# Shaping a helical minibinder for a Listeriaceae phage protein

A phenylalanine, flanked along its helix by a methionine, a glutamate and an arginine, marks the binding site on this phage protein from Listeriaceae. The site is mostly helical and mixes hydrophobic surface with acidic patches. The binder is an 86-residue miniprotein that meets it with three helices.

Target sequence: MGFTVNIGEKAYEVKANFRMVQDVENNLSTIKDGVNNLDGARILYMSIQNESINALVNIIQYGINRNVRPGVNEIEDFLDQKMQSEEDIETMFSLALGCLEESGFFKQARTQLIQQLEAEKNTQEMAEEFKKRGAKGLETISKLSKPAVDTTLISNQ

Starting binder: SILEELKSVIDFMLKVIDKNGGEGSSSFKRLKRKVKRFQEMVNSLDDDEEDDEEVEELVEMLQKLLLNLKIVILYSKLQRRRRRRR

Folding the sequences together gives this model.
């Protein structure tokens, strides 16, 4: 599923479909020795999570059908007008992230990014600390969801 | 309690953000605001009024913030590599 932006007097649908992924890989990927690394979707996803304003421009630009796509300046002006508060900024990034997260075409990019994160030493150390704390929380949730009546009957046996 | 475990993880997240926040990135500042708002929401909850759906939503929100933090840290490392290559 995507989202709608009103630029000027026109409404546009922003969708993370196959064509968008092609545009993103062709235009945002790193190039090494003349070879496209095809990491553009991963870069875009990471940039949205980092709340890069340029990433919002890219999602809107490439997520709108090429035949009706507004110019970059129009998209930038739209964002200038729309993003007047911290809450507006957070809303726009939440819409953009949701758009990518619901797309099957970005699933591989998200998986590759998670694998890249797991290879980082400090992320591994941080993940172990969070797992310890999360594991305790998960046990507490399980105990709270058990019916008190059933627990009492078992104890009295 | 679940709220105490969430508070503990939130406190650790804030320490990690503060440790990395001296790099001047607005991304750490905005993430800190999100985590503090989540902390305030968790602190406002009464242990006796939580149900399974509320707890599940809180855990999902925490997991999203955790992924966001990992990504912001990685992004910060990649920006430093770019500046060194100039």
């Amino acid at each position: 599923m995507g989202f709608t932006v009103n630029i000027g007097e026109k409404a546009y649908e922003v969708k993370a479909n196959f064509r968008m992924v092609q545009d993103v890989e062709n235009n945002l990927s790193t190039i090494k020795d003349g070879v496209n690394n095809l990491d553009g979707a991963r870069i875009l996803y990471m940039s949205i999570q980092n709340e890069s304003i340029n990433a919002l421009v890219n999602i809107i630009q490439y997520g709108i059908n090429r035949n009706v796509r507004p110019g970059v300046n129009e998209i930038e002006d739209f964002l200038d007008q729309k993003m007047q508060s911290e809450e507006d900024i957070e809303t726009m990034f939440s819409l953009a992230l949701g758009c990518l997260e619901e797309s099957g075409f970005f699933k591989q990019a998200r998986t590759q990014l998670i694998q890249q994160l797991e290879a980082e030493k400090n992320t591994q150390e941080m993940a172990e600390e969070f797992k310890k704390r999360g594991a305790k929380g998960l046990e507490t949730i399980s105990k709270l969801s058990k019916p008190a009546v059933d627990t009492t009957l078992i104890s009295n046996q | 309690s679940i709220l105490e475990e969430l508070k503990s993880v939130i406190d650790f997240m804030l320490k990690v953000i503060d440790k990395n926040g001296g790099e001047g990135s607005s991304s750490f500042k905005r993430l800190k605001r999100k985590v503090k708002r989540f902390q305030e929401m968790v602190n406002s909850l009464d242990d006796d009024e939580e149900d399974d759906e509320e707890v599940e939503e809180l855990v999902e929100m925490l997991q999203k913030l955790l992924l966001n933090l990992k990504i912001v840290i990685l992004y910060s490392k990649l920006q430093r590599r770019r500046r060194r290559r100039r």

All structures and binding effects described here are computed, not measured. Each round edits the best binder so far, called the reference, and is compared with it.

Round 1. R37K shortens a basic side chain on binder helix 2, where arginine forms a salt bridge with target E90. For this edit, the model expects binding to fall. Lysine keeps the bridge, so the contacts do not explain the loss, though arginine's broader charged group may engage the carboxylate better. R37 stays.

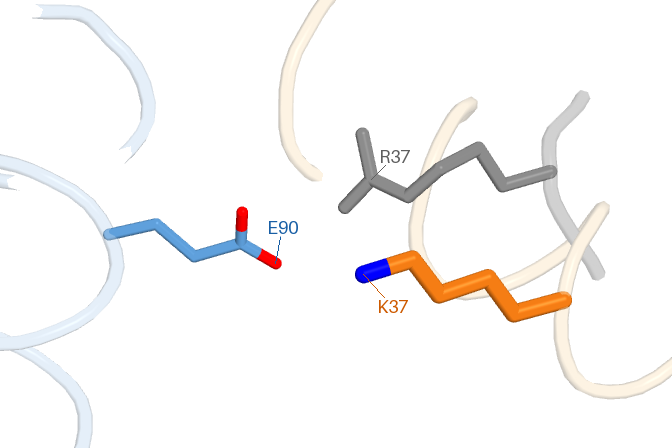
R37K beside target E90, with the old side chain gray, the new one orange and target residues blue. Here and below, any dashes link polar atoms that lie close in one sampled model; the description keeps to bonds found in a majority of the models.

Round 2. I71E and L74E place acids on binder helix 3. I71 rests against target M46, Q49 and L113, and L74 against target Q116, L117 and E120. Predicted binding with the pair worsens sharply, and no reliable pose emerges. Burying charge on this largely hydrophobic surface is probably costly, although the two effects cannot be separated. Both edits are dropped.

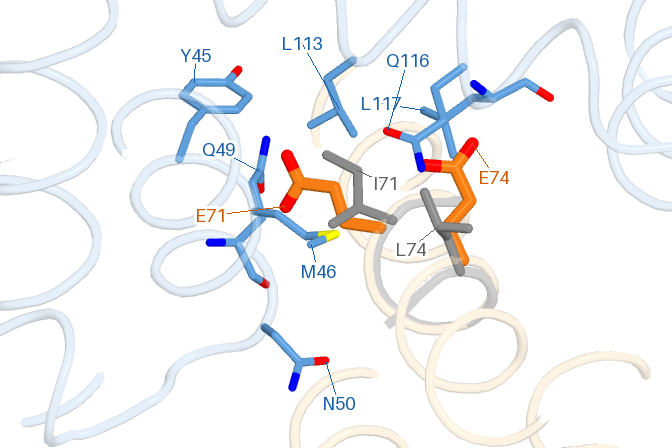
I71E and L74E laid onto the earlier pose, near target M46, Q49, L113, Q116 and L117.

Round 3. Y75R replaces a helix 3 tyrosine that lies against target M46 and N50. On this prediction, the edit would make binding much weaker. The model cannot place the variant with confidence, which suggests that a flexible, charged chain is a poor substitute for a ring beside the methionine. Y75 stays.

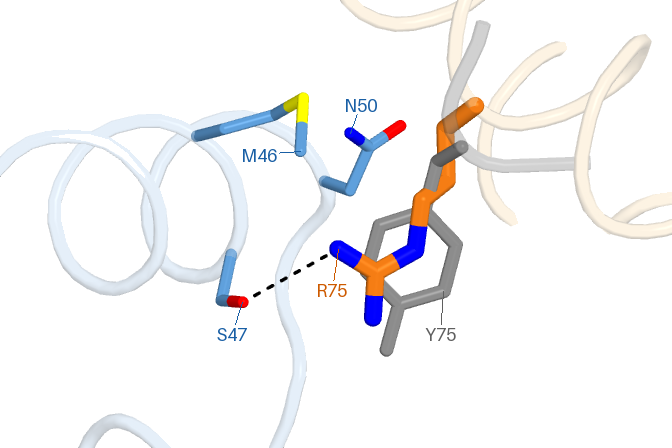
Y75R with target M46, S47 and N50.

Round 4. R33V removes a helix 2 arginine that touches target E86 and forms a salt bridge with it. The edit appears inconsequential for predicted binding. Valine makes no lasting target contact, and binder I73 loses touch with target M126. The bridge seems dispensable, perhaps because water competes for both charges. The reference is unchanged.

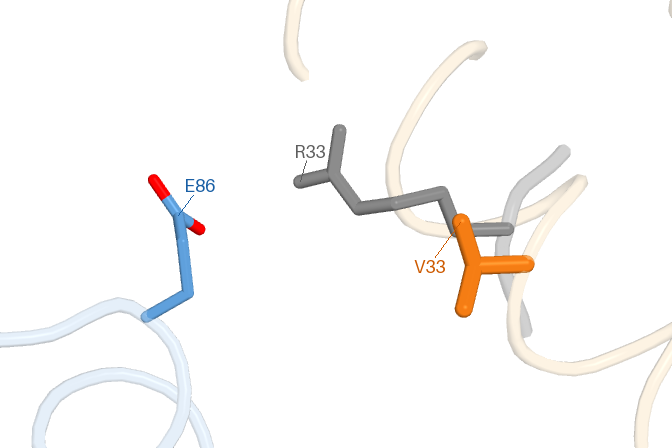
R33V near target E86.

Round 5. R37K returns with Q39M, also on helix 2. R37 pairs with target E90, while Q39 has no stable target partner. For the combination, the model expects binding to fall. K37 keeps the bridge and M39 finds no partner. Elsewhere, binder R33 loses its bridge to target E86, and binder I73 and L78 leave target M126 and M46, respectively. R37K alone could account for the decline, and neither edit is kept.

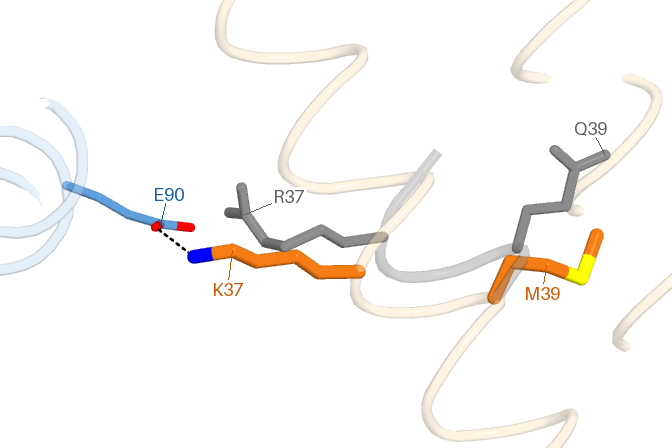
R37K and Q39M, with target E90.

Round 6. S8W enlarges a helix 1 serine that only grazes target R133. K34L removes a helix 2 lysine that bridges to target E51 and touches E90. Predicted binding with these edits worsens greatly, leaving no trustworthy pose. Tryptophan may crowd the target helix, or leucine may leave the acidic patch without a needed countercharge. Both are discarded.

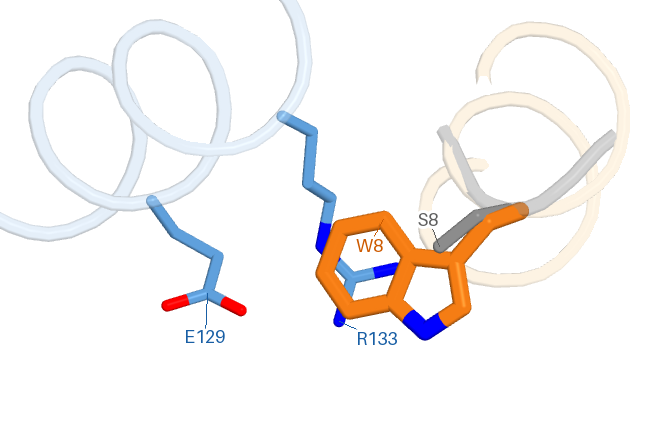
S8W laid onto the earlier pose, beside target E129 and R133.

Round 7. I71A trims the helix 3 isoleucine that meets target M46, Q49 and L113. On this prediction, the edit would make binding far weaker, and the pose becomes uncertain. Alanine adds no charge and suits a helix, so lost hydrophobic bulk is the likely cause. That loss may also have contributed in round 2. I71 stays.

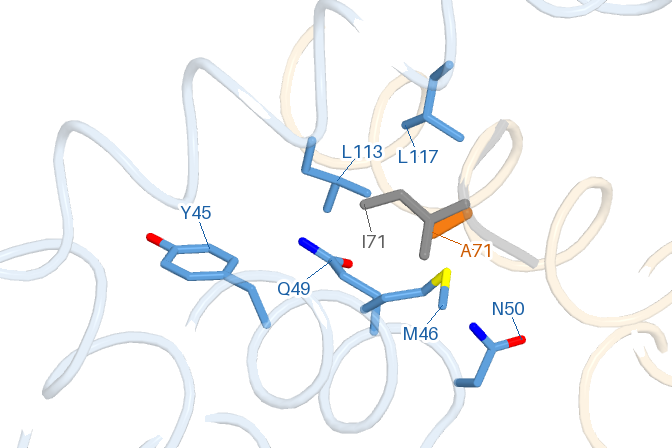
I71A among target Y45, M46, Q49, N50, L113 and L117.

Round 8. E5S shrinks a helix 1 glutamate lying against target G137, and L66Q puts a polar side chain where helix 3 touches target F130. The pair appears beneficial to predicted binding. S5 now meets target G134 and L138, while Q66 keeps the F130 contact. Binder S8 settles against target R133, and binder V59 against target L138. A small residue may let helix 1 approach this glycine-bearing stretch more closely, but neither edit is tested alone. Both enter the reference.

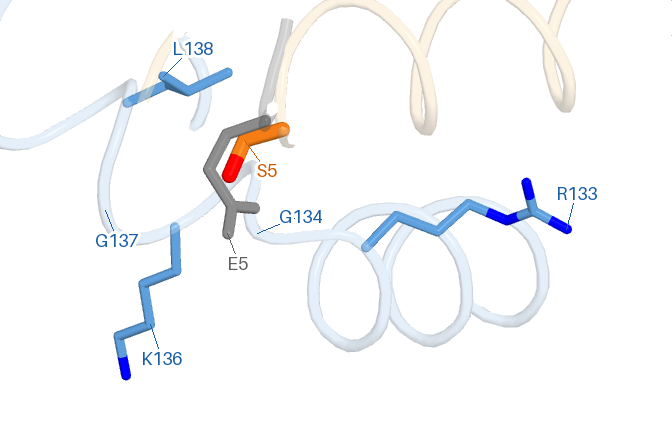
E5S facing target R133, G134, K136, G137 and L138.

Round 9. V59I and N68H both enlarge helix 3 residues. V59 touches target L138 and S142, and N68 just brushes target Q49. For these edits, the model expects binding to fall steeply. I59 shifts to target I141, and H68 lies against Q49 and hydrogen-bonds to its backbone. Binder S5 trades its target L138 contact for a hydrogen bond to the G137 backbone, and binder E56 bridges to target K146. The added bulk may disturb the fit, but these contacts do not explain so large a loss. The reference stands.

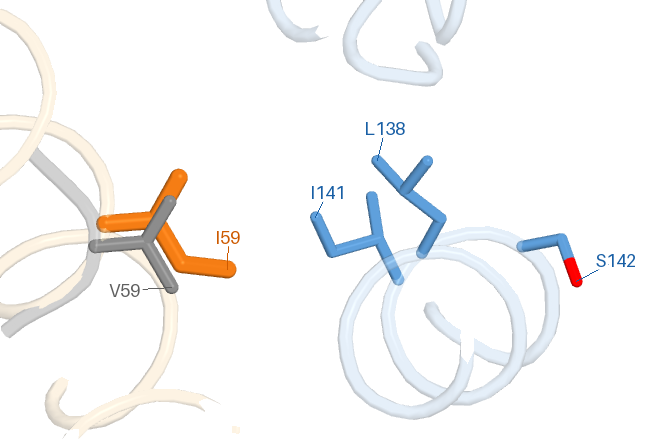
V59I near target L138, I141 and S142.

Round 10. R37K, at the bridge to target E90, is combined with K64L, at a helix 3 position with no persistent target contact. Predicted binding with the pair worsens markedly. Neither new residue holds a target partner. Binder K70 gains target F130, but binder S5 and V59 both lose target L138. The broken bridge and looser packing may each contribute, and the share due to K64L is unknown. Neither edit is retained.

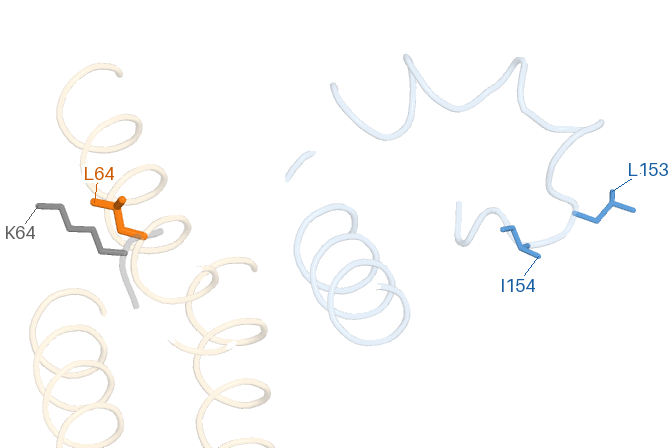
K64L with target L153 and I154.

Round 11. R33K exchanges one basic residue for another at the helix 2 bridge to target E86. On this prediction, the edit would make binding essentially no different. Lysine preserves the bridge. Since valine is also tolerated, this position seems to contribute little. The reference keeps R33.

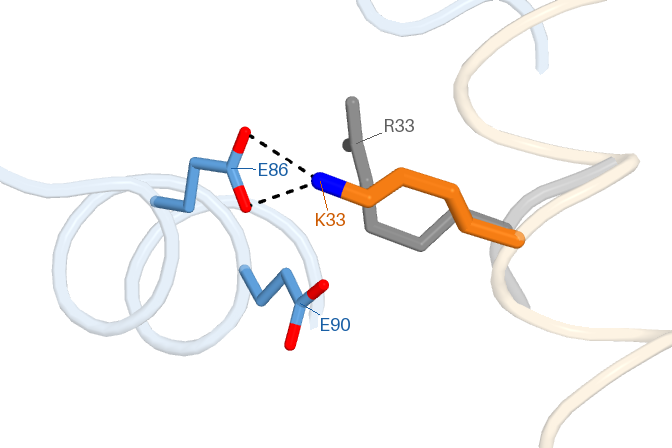
R33K near target E86 and E90.

Round 12. F12Y adds a hydroxyl to the helix 1 ring that rests on target M126, E129, F130 and R133. The edit appears beneficial to predicted binding. Tyrosine keeps those partners, while binder L69 gains target M126 and binder I2 loses target I141. The hydroxyl may suit the charged rim of this hydrophobic patch, although no new hydrogen bond confirms that. Y12 joins the reference.

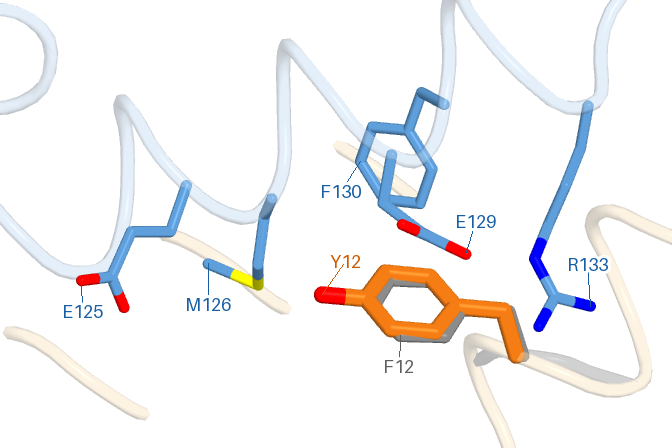
F12Y against target E125, M126, E129, F130 and R133.

Round 13. K70R alters a helix 3 lysine that stretches across target L117, T123 and F130. For this edit, the model expects binding to fall. Arginine keeps those neighbors and adds target M126, a salt bridge to E118 and a hydrogen bond to the T123 backbone. Binder R30 also reaches target I89. These gains leave the decline unexplained, though the bulkier charged group may be costly to bury. K70 stays.

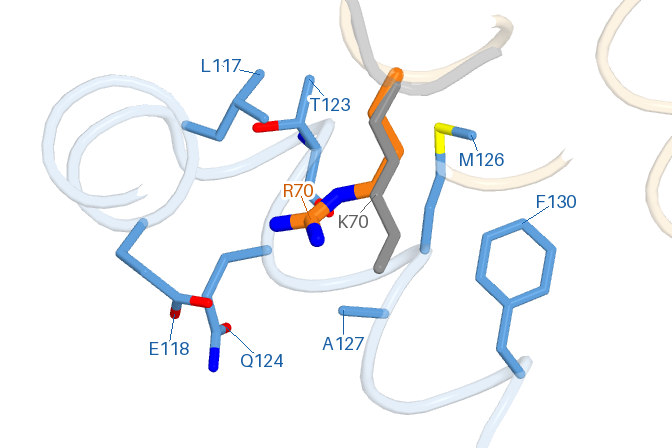
K70R among target L117, E118, T123, M126 and F130.

Round 14. Y12R replaces the helix 1 ring on target M126, E129, F130 and R133, while R81S shortens a helix 3 residue with no regular target contact. Predicted binding with the pair worsens severely, and no dependable pose remains. Losing the ring and placing a positive charge beside R133 is the likelier cause, though R81S cannot be excluded. Both are dropped.

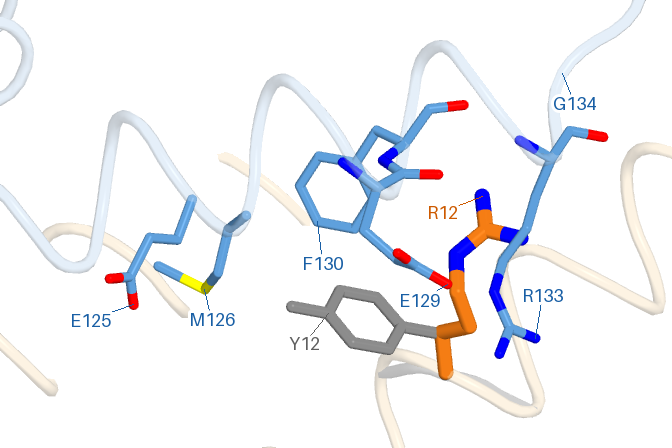
Y12R laid onto the earlier pose, near target M126, E129, F130 and R133.

Round 15. N68K lengthens a helix 3 asparagine that, in the current reference, hydrogen-bonds to the backbone of target Q49. On this prediction, the edit would make binding stronger. Lysine keeps that bond, adds one to the Q49 side chain and forms a salt bridge with target E51. Binder R30 shifts its packing from target E51 to I89, while binder I2 and K70 gain target I141 and M126, respectively. Reach and positive charge probably explain the benefit, since the shorter, mostly neutral histidine of round 9 makes no such bridge. K68 enters the reference.

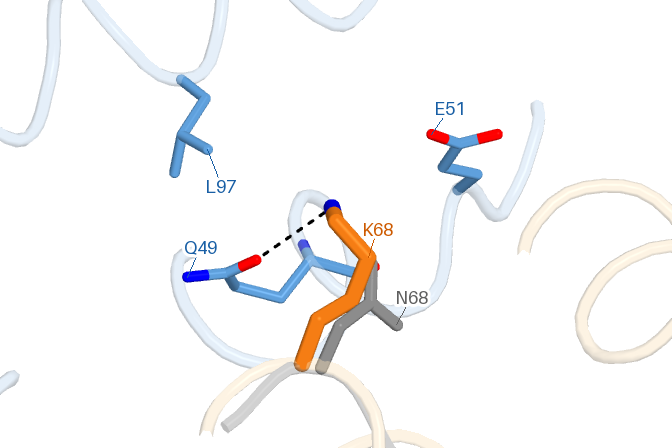
N68K with target Q49, E51 and L97.

Round 16. L74Y puts a ring in place of the helix 3 leucine touching target M46, Q116, L117 and E120. The edit appears inconsequential for predicted binding. Tyrosine keeps these contacts and hydrogen-bonds to Q116. Binder R30 again lies against target E51, but binder K70 loses target L117, so gains and losses may cancel. L74 stays.

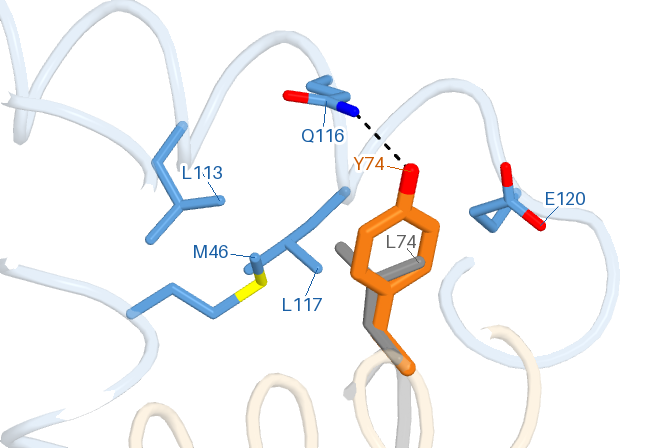
L74Y among target M46, L113, Q116, L117 and E120.

The best design is the reference from round 15, carrying E5S, F12Y, L66Q and N68K. It is predicted to bind far better than the starting binder, and its interface is modelled with confidence.

Final binder: SILESLKSVIDYMLKVIDKNGGEGSSSFKRLKRKVKRFQEMVNSLDDDEEDDEEVEELVEMLQKLQLKLKIVILYSKLQRRRRRRR

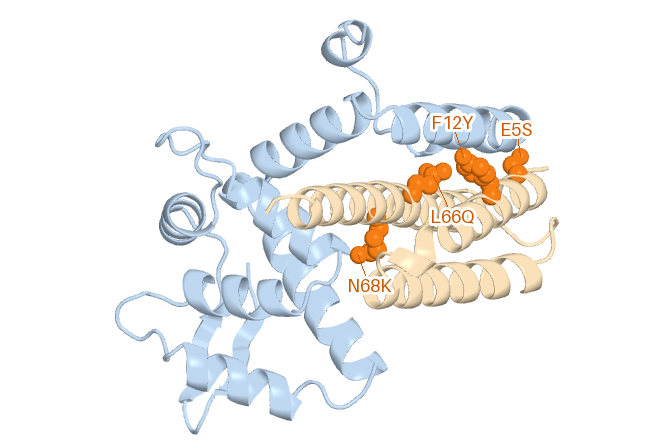
The final complex, with the target pale blue, the binder pale orange and side chains that differ from the start as orange spheres.

Against this target, the predictions favor a bulky hydrophobic residue at binder position 71 and an aromatic ring at 75, both beside target M46. Leucine and tyrosine serve about equally at 74. On the patch around target M126 and F130, they favor tyrosine at binder position 12 and lysine over arginine at 70. Serine at 5 and glutamine at 66 are supported only as a pair.

Toward the target's acidic residues, the predictions favor lysine at binder position 68 for E51 and arginine at 37 for E90, while position 33 is permissive. They argue against shrinking I71 or putting arginine at 75. Evidence from paired edits also cautions against acids at 71 and 74, arginine at 12, and combining S8W with K34L or V59I with N68H. Extra contacts alone do not guarantee better predicted binding.